Side-chain substitutions in a minibinder against a hydrogenase expression/formation protein

Target, a hydrogenase expression/formation protein from Gammaproteobacteria: MPSLLVENMLQRTGLPRITADTYNAFLAAHPQVVLFFCESPERYPESNDVAMVLPEILKEFPQLQGAIIDSSFERDLQKQFDFTRWPALAFFVNGDYRGNMTGIQNWDDYTSRIPELLSDTPTIIPLINLQETRA

Starting binder: RLERFNEYRREFFKLEREVEDEEAKLAVADFIVDFIRYARTGDLGALKKALEKLRENSEDASEFLDKAEEVVDEFEAEQ

Co-folded model of the target and the binder:
């Protein structure tokens, strides 16, 4: 369930909510996409933090199209990716998954990693959060 | 500058979690967004305006406001 802050962000930004029915069309329609997996902000309070940061990320990278994943589809979609932590931002270029950033990150983490994730040449440099969580 | 920004951002997030009143929570969230924008733009004037707006709507978020005042004063002193 979205929180007060996540819903406020959606109202202010107009970001779409993506379901199983709209997922493929959305990725086909937009060259650069970030999808927000917020889970339950009551369980994962950092989802509220990312909701406050995401609009500023989109302003910094105006070519990047954002959306939130509907809760009904989130677990099914998450199974297709390599992240096990929430919140998450998943990045796509021309429909191809390029990687993710989990949890709330530092601003300079977003500004350094996002250009690499969005580049035409795929990068294998792991996200800072993924490196810190090596198990 | 970014190290202190990231430290203060984390503190603001923690203090926001303690705000229970919905109107105060939205006002605090608006300030946090403007603080993040400050990291993007470097526009101290805009941040000071955000602080003024927060003062008008912060009765139920006094700890957050106290921290916001300290942080803005610190960045202003560095100019």
């Amino acid at each position: 369930m979205p929180s007060l802050l996540v819903e406020n962000m959606l109202q202010r930004t107009g970001l779409p909510r993506i379901t199983a029915d709209t997922y493929n069309a959305f990725l086909a329609a937009h060259p650069q996409v970030v999808l927000f997996f917020c889970e339950s902000p009551e369980r994962y309070p950092e989802s509220n933090d990312v909701a406050m940061v995401l609009p500023e990320i989109l302003k910094e990278f105006p070519q990047l199209q954002g959306a939130i994943i509907d809760s009904s589809f989130e677990r099914d979609l998450q199974k297709q990716f390599d992240f096990t932590r929430w919140p998450a931002l998943a990045f796509f270029v021309n429909g191809d998954y390029r990687g993710n950033m989990t949890g709330i990150q530092n601003w300079d983490d977003y500004t350094s990693r996002i250009p690499e994730l969005l580049s035409d040449t795929p990068t294998i440099i792991p996200l800072i959060n993924l490196q810190e969580t090596r198990a | 500058r970014l190290e202190r920004f990231n430290e203060y951002r984390r503190e603001f997030f923690k203090l926001e979690r303690e705000v229970e009143d919905e109107e105060a929570k939205l006002a605090v969230a608006d300030f946090i967004v403007d603080f993040i924008r400050y990291a993007r733009t470097g526009d101290l004037g805009a941040l000071k305006k955000a602080l003024e707006k927060l003062r008008e709507n912060s009765e139920d978020a006094s700890e957050f406001l106290d921290k916001a005042e300290e942080v803005v004063d610190e960045f202003e002193a560095e100019q």

All structures and binding effects described here, however plausible, are computed predictions rather than measurements.

1. As long as I32→K is included, the binder is predicted to fall far short of the template, the best design so far and at this point the starting sequence. I32, on the binder's second helix, rests against target M52, whereas the lysine variant has no reliable bound structure. The likely cause is a charge placed against a nonpolar side chain, which offers nothing in exchange for the water it displaces.

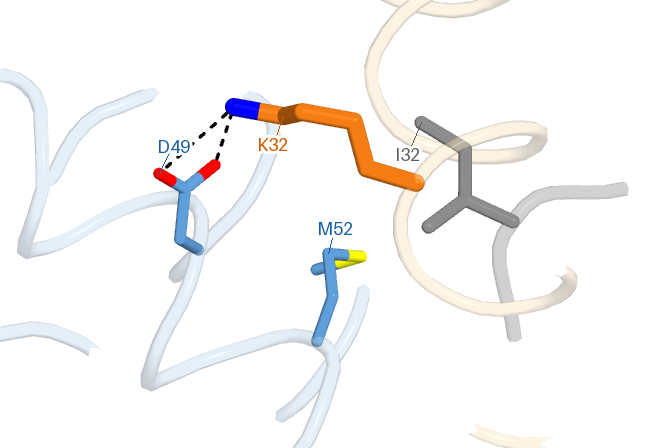
I32→K near target D49 and M52, with the old side chain in gray, the new one in orange and target residues in blue. The close-ups each come from a single predicted structure, whose polar contacts are dashed; some don't hold up in repeat predictions, and the text doesn't count them.

2. The variant combining L2→F, N6→Q and E22→L looks, in prediction, like a much worse binder than the template. On the binder's first helix, L2 touches target D108, and N6 hydrogen-bonds to that aspartate and to the backbone of target W107. On the second helix, E22 lies against target L4. No dependable binding geometry emerges for the variant. A longer amide may misplace the hydrogen bonds, but its effect cannot be separated from the other substitutions.

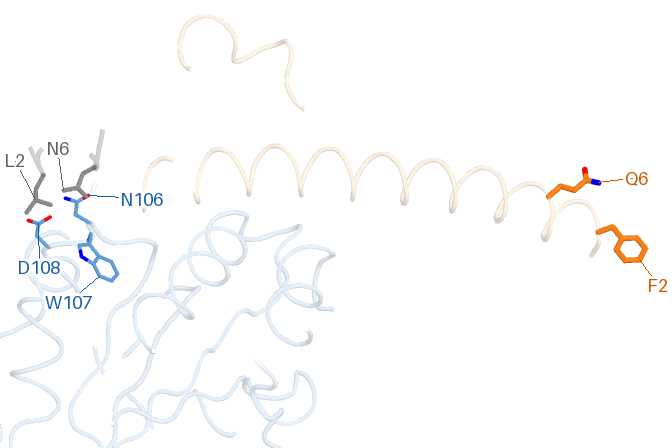
N6→Q and L2→F overlaid on the template's pose, beside target N106, W107 and D108.

3. After E16→A, R17→F and D30→A, computed binding deteriorates sharply, and the binder's placement becomes uncertain. In the template, E16 touches target L5, R17 forms a salt bridge with target D49, and D30 forms one with target R12. Neither phenylalanine nor alanine can sustain an ion pair, which may explain the loss, although no single substitution can be blamed.

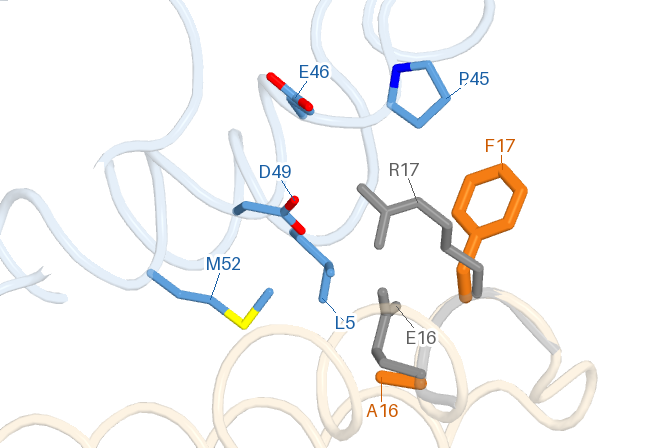
R17→F and E16→A overlaid on the template's pose, near target L5, P45, E46, D49 and M52.

4. With R17→E, predicted binding weakens greatly. The arginine lies against target P45 and pairs with target D49. Glutamate gives up both interactions and brings its own negative charge close to that aspartate. Attraction thus becomes repulsion, suggesting that this binder position needs a positive charge.

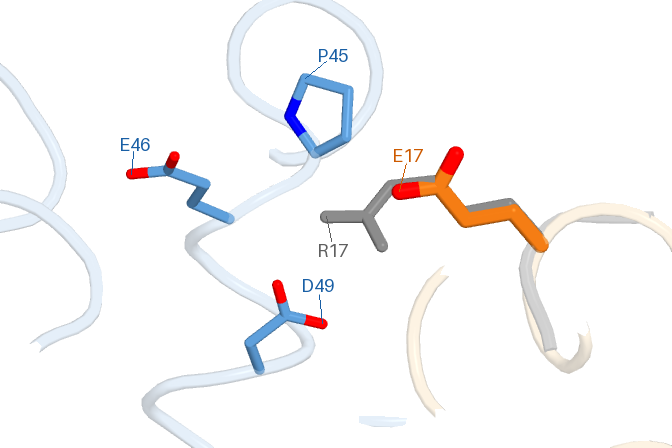
R17→E beside target P45, E46 and D49.

5. Carrying K25→R, the binder is expected to track the template closely. The lysine, on the second helix, lies along target L4 and L5, while arginine only grazes target L5 and N48. The lost packing appears to matter little, but the exchange offers no gain, and lysine stays.

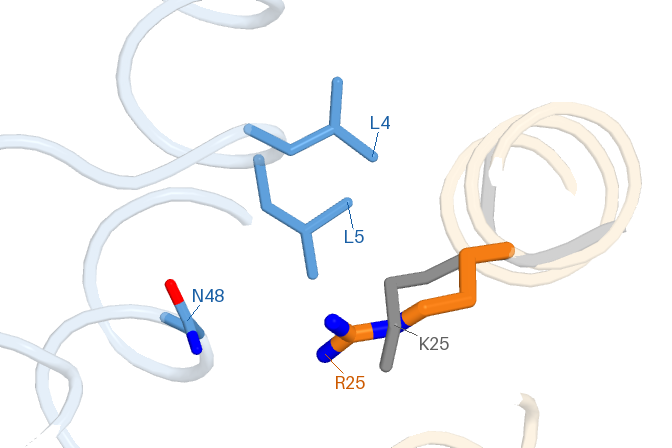
K25→R near target L4, L5 and N48.

6. The variant with N6→H, R9→N and I36→Y is modelled as a worse binder than the template. Histidine keeps the hydrogen bond to target D108 but not the one to the W107 backbone. The shorter N9 scarcely reaches target N106, to which R9 was hydrogen-bonded, and binder R10 loses its bond there too. Y36 still contacts target V53 and W107, leaves E56, and gains a hydrogen bond to the backbone of Q105. That gain apparently fails to offset the combined losses.

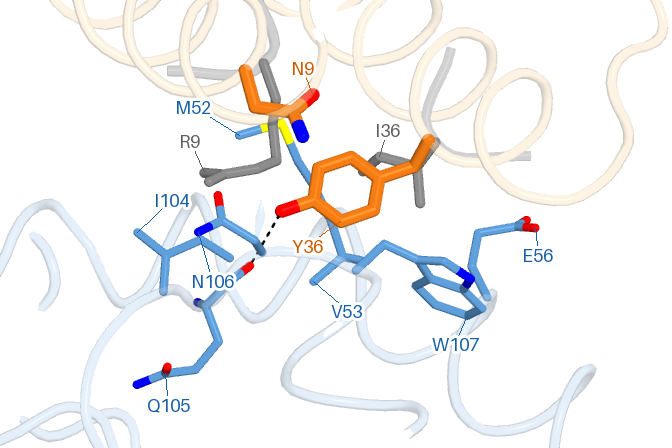
I36→Y and R9→N among target V53, E56, Q105, N106 and W107.

7. Following E16→I, predicted binding improves. The glutamate, on the first helix, touches target L5 but holds its charge near target D49. Isoleucine keeps the L5 contact and reaches target M52, while binder F13 gains contact with target V53. Relief of repulsion and a better nonpolar fit probably both contribute. This variant becomes the template.

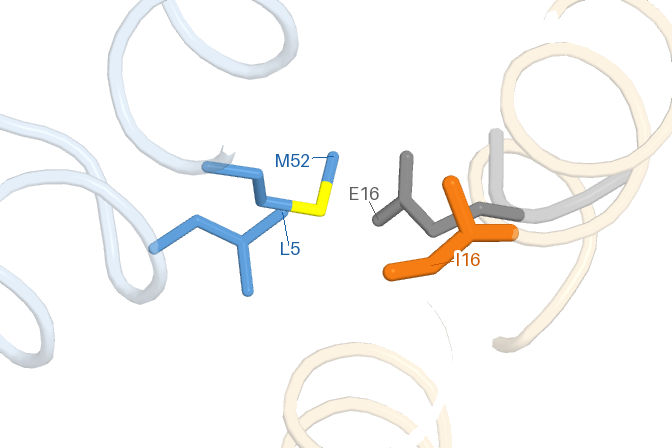
E16→I beside target L5 and M52.

8. With F13→Y, computed binding weakens greatly. F13, on the first helix, sits among target D49, M52, V53 and I104, and tyrosine keeps all of these except V53. So small a change in contacts hardly explains the size of the effect. One possibility is that the added hydroxyl is confined in a largely nonpolar site without a good hydrogen-bonding partner.

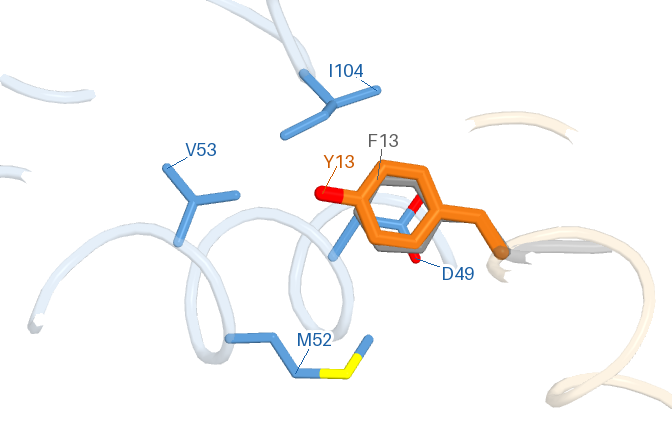
F13→Y among target D49, M52, V53 and I104.

9. As long as V33→I is the only substitution, the binder is predicted to perform about as well as the template. Both side chains contact target M52 and E56 from the second helix. Isoleucine also reaches target R12, and binder R37 now lies near that same positive charge. There seems to be room for an extra methyl group but no net reward, and valine is retained.

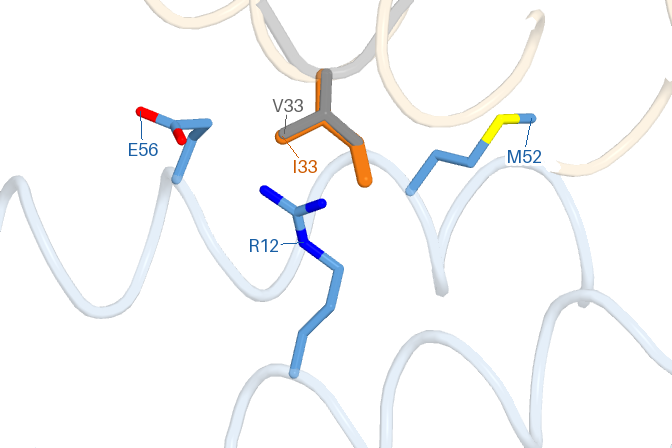
V33→I near target R12, M52 and E56.

10. The R37→Y variant looks, by computation, like neither a better nor a worse binder than the template. Arginine forms a salt bridge with target E56 but also sits near the positive target K59. Tyrosine merely brushes E56, and binder R40 loses its packing against target E60. Removing an attraction together with a repulsion may leave the balance unchanged. The template keeps R37.

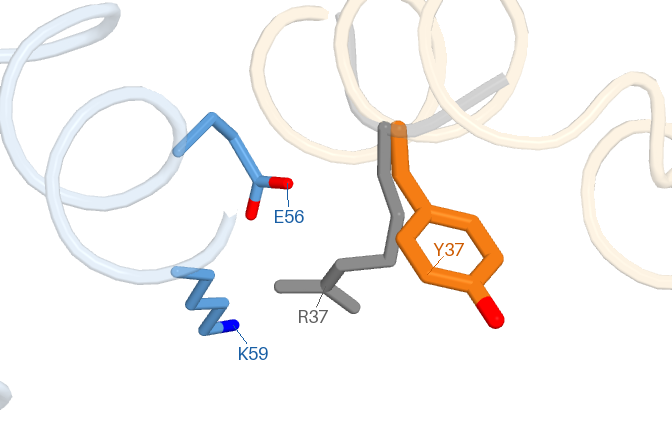
R37→Y beside target E56 and K59.

11. After N6→Q, R10→T and R37→K, modelled binding deteriorates sharply. Glutamine hydrogen-bonds to target N106 but gives up the asparagine's bonds to target W107 and D108. Threonine makes no lasting contact where R10 bonded to N106, and binder R9 also loses its bond to that residue. K37 forfeits the salt bridge with target E56 while remaining near target K59. Since variant 10 tolerates losing that bridge, the disrupted hydrogen bonds are the likelier cause, though this is not tested separately.

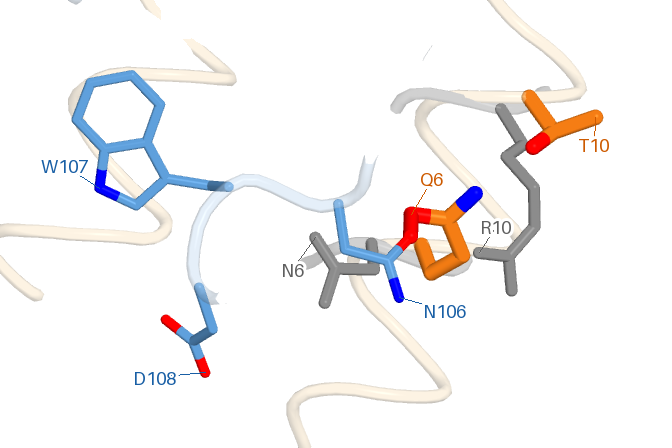
N6→Q and R10→T beside target N106, W107 and D108.

12. With L2→M, E22→D and A29→S, predicted binding improves. In the template L2 only skims target D108, whereas the flexible methionine settles against both D108 and W107. D22 keeps the glutamate's contact with target L4. S29, on the second helix, packs against target M52, which alanine only grazes. Binder R9 moves its hydrogen bond from target N106 to the backbone of Q105, and binder F13 loses touch with target V53. Closer packing may explain the gain, but the credit belongs to the set, which is carried forward as the new template.

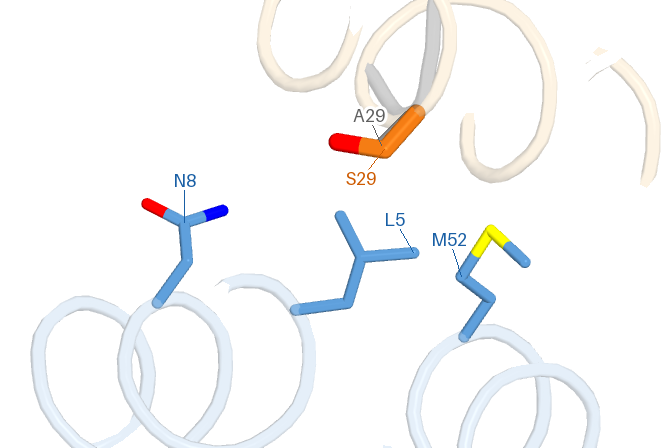
A29→S near target L5, N8 and M52.

13. As long as N6→K, I16→S and I36→L are included together, the binder is expected to underperform the template by a wide margin. No trustworthy complex is obtained. Lysine lacks the amide with which N6 bonds to target W107 and D108, serine withdraws nonpolar surface from target L5 and M52, and leucine reshapes the side chain facing target V53, E56 and W107. Any of these could contribute.

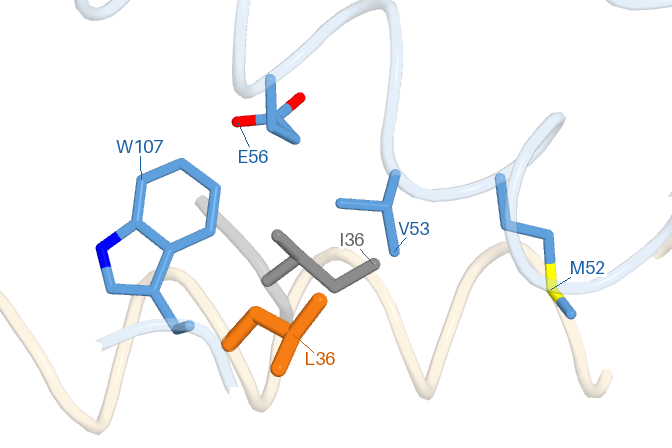
I36→L among target M52, V53, E56 and W107.

14. The I32→L variant is predicted to be a worse binder than the template. Leucine contacts target M52 just as isoleucine does, but binder S29 loses M52 and binder V33 loses target E56. The two side chains differ only in branching, so shape seems to influence how the neighbouring part of the helix seats. Nonpolar character alone appears insufficient here.

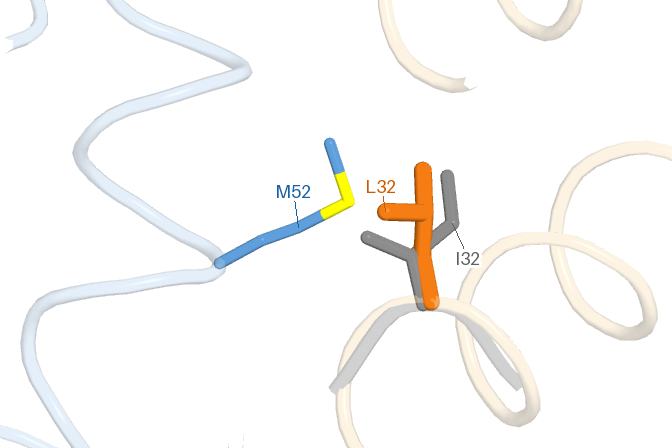
I32→L beside target M52.

15. After R17→K, I32→V and V33→W, computed binding deteriorates greatly. Lysine preserves the salt bridge with target D49 but leaves P45, and valine still touches target M52. Tryptophan abandons M52, spreads across target M9, R12, T13 and P55, and hydrogen-bonds to E56. Meanwhile binder I16 loses target L5, and binder S29 loses M52. The bulky ring may disturb the surrounding fit, although the other substitutions could share responsibility. A broader contact surface is no guarantee of a better interface.

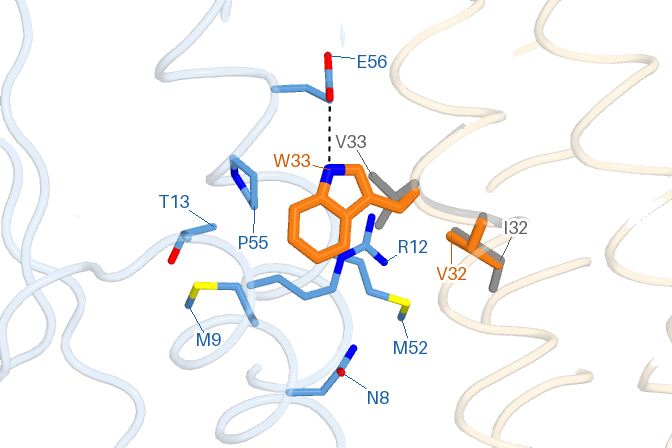
V33→W and I32→V near target M9, R12, T13, M52, P55 and E56.

16. With F13→Y, D22→V and R37→A, predicted binding weakens greatly. Y13 touches target D49, M52 and I104 as phenylalanine does, and V22 stays on target L4. Alanine gives up the salt bridge with target E56, while binder R40 loses its own with target E60 and lies near the like charge of K59. F13→Y is highly unfavorable by itself in variant 8 and may suffice to explain this result, though the lost ion pairs could add to it.

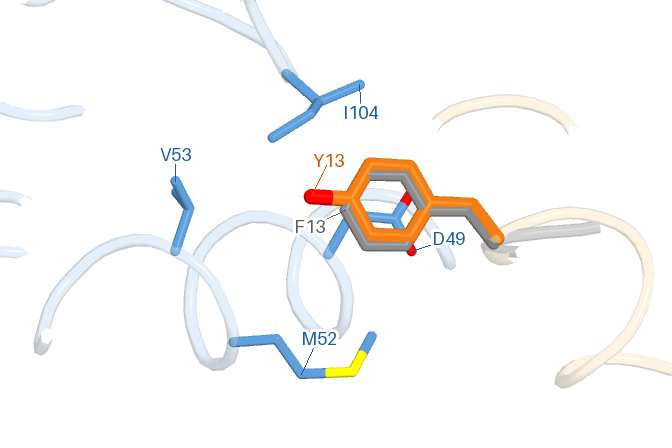
F13→Y beside target D49, M52, V53 and I104.

The best design overall is variant 12, which carries L2→M, E16→I, E22→D and A29→S. Its interface is modelled with confidence, and it is predicted to bind far better than the starting design.

Final binder: RMERFNEYRREFFKLIREVEDDEAKLAVSDFIVDFIRYARTGDLGALKKALEKLRENSEDASEFLDKAEEVVDEFEAEQ

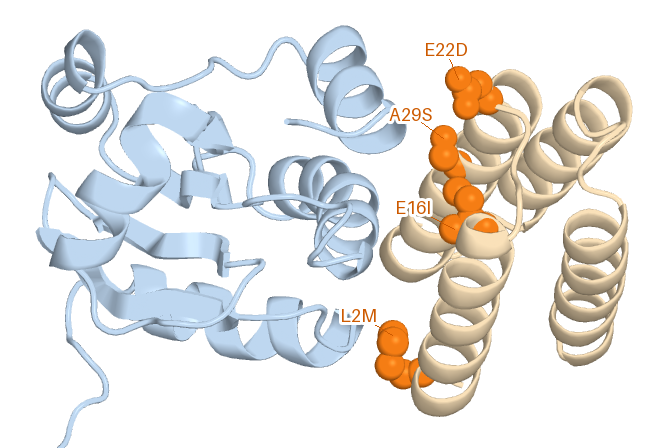
The final complex, with the target in pale blue, the binder in pale orange and side chains that differ from the start as orange spheres.

The predictions favor a closely fitted nonpolar centre around target M52, with phenylalanine at binder position 13, isoleucine at 16 and 32, and valine or isoleucine at 33. Binder I36 extends this surface toward target V53 and W107. Methionine at 2, aspartate at 22 and serine at 29 are favored as a group.

Around this centre, the predictions favor arginine at binder position 17, opposite target D49. The best design also keeps the hydrogen bonds from binder N6, R9 and R10 to the target's Q105–D108 stretch, and the salt bridges from binder D30 to target R12 and from binder R40 to target E56 and E60, although none of these residues is tested alone. Binder positions 25 and 37 appear more permissive. The features to avoid are a negative charge near target D49, tyrosine at binder position 13, lysine or leucine at 32 and, less certainly, a bulky ring at 33 or a replacement for the asparagine at 6.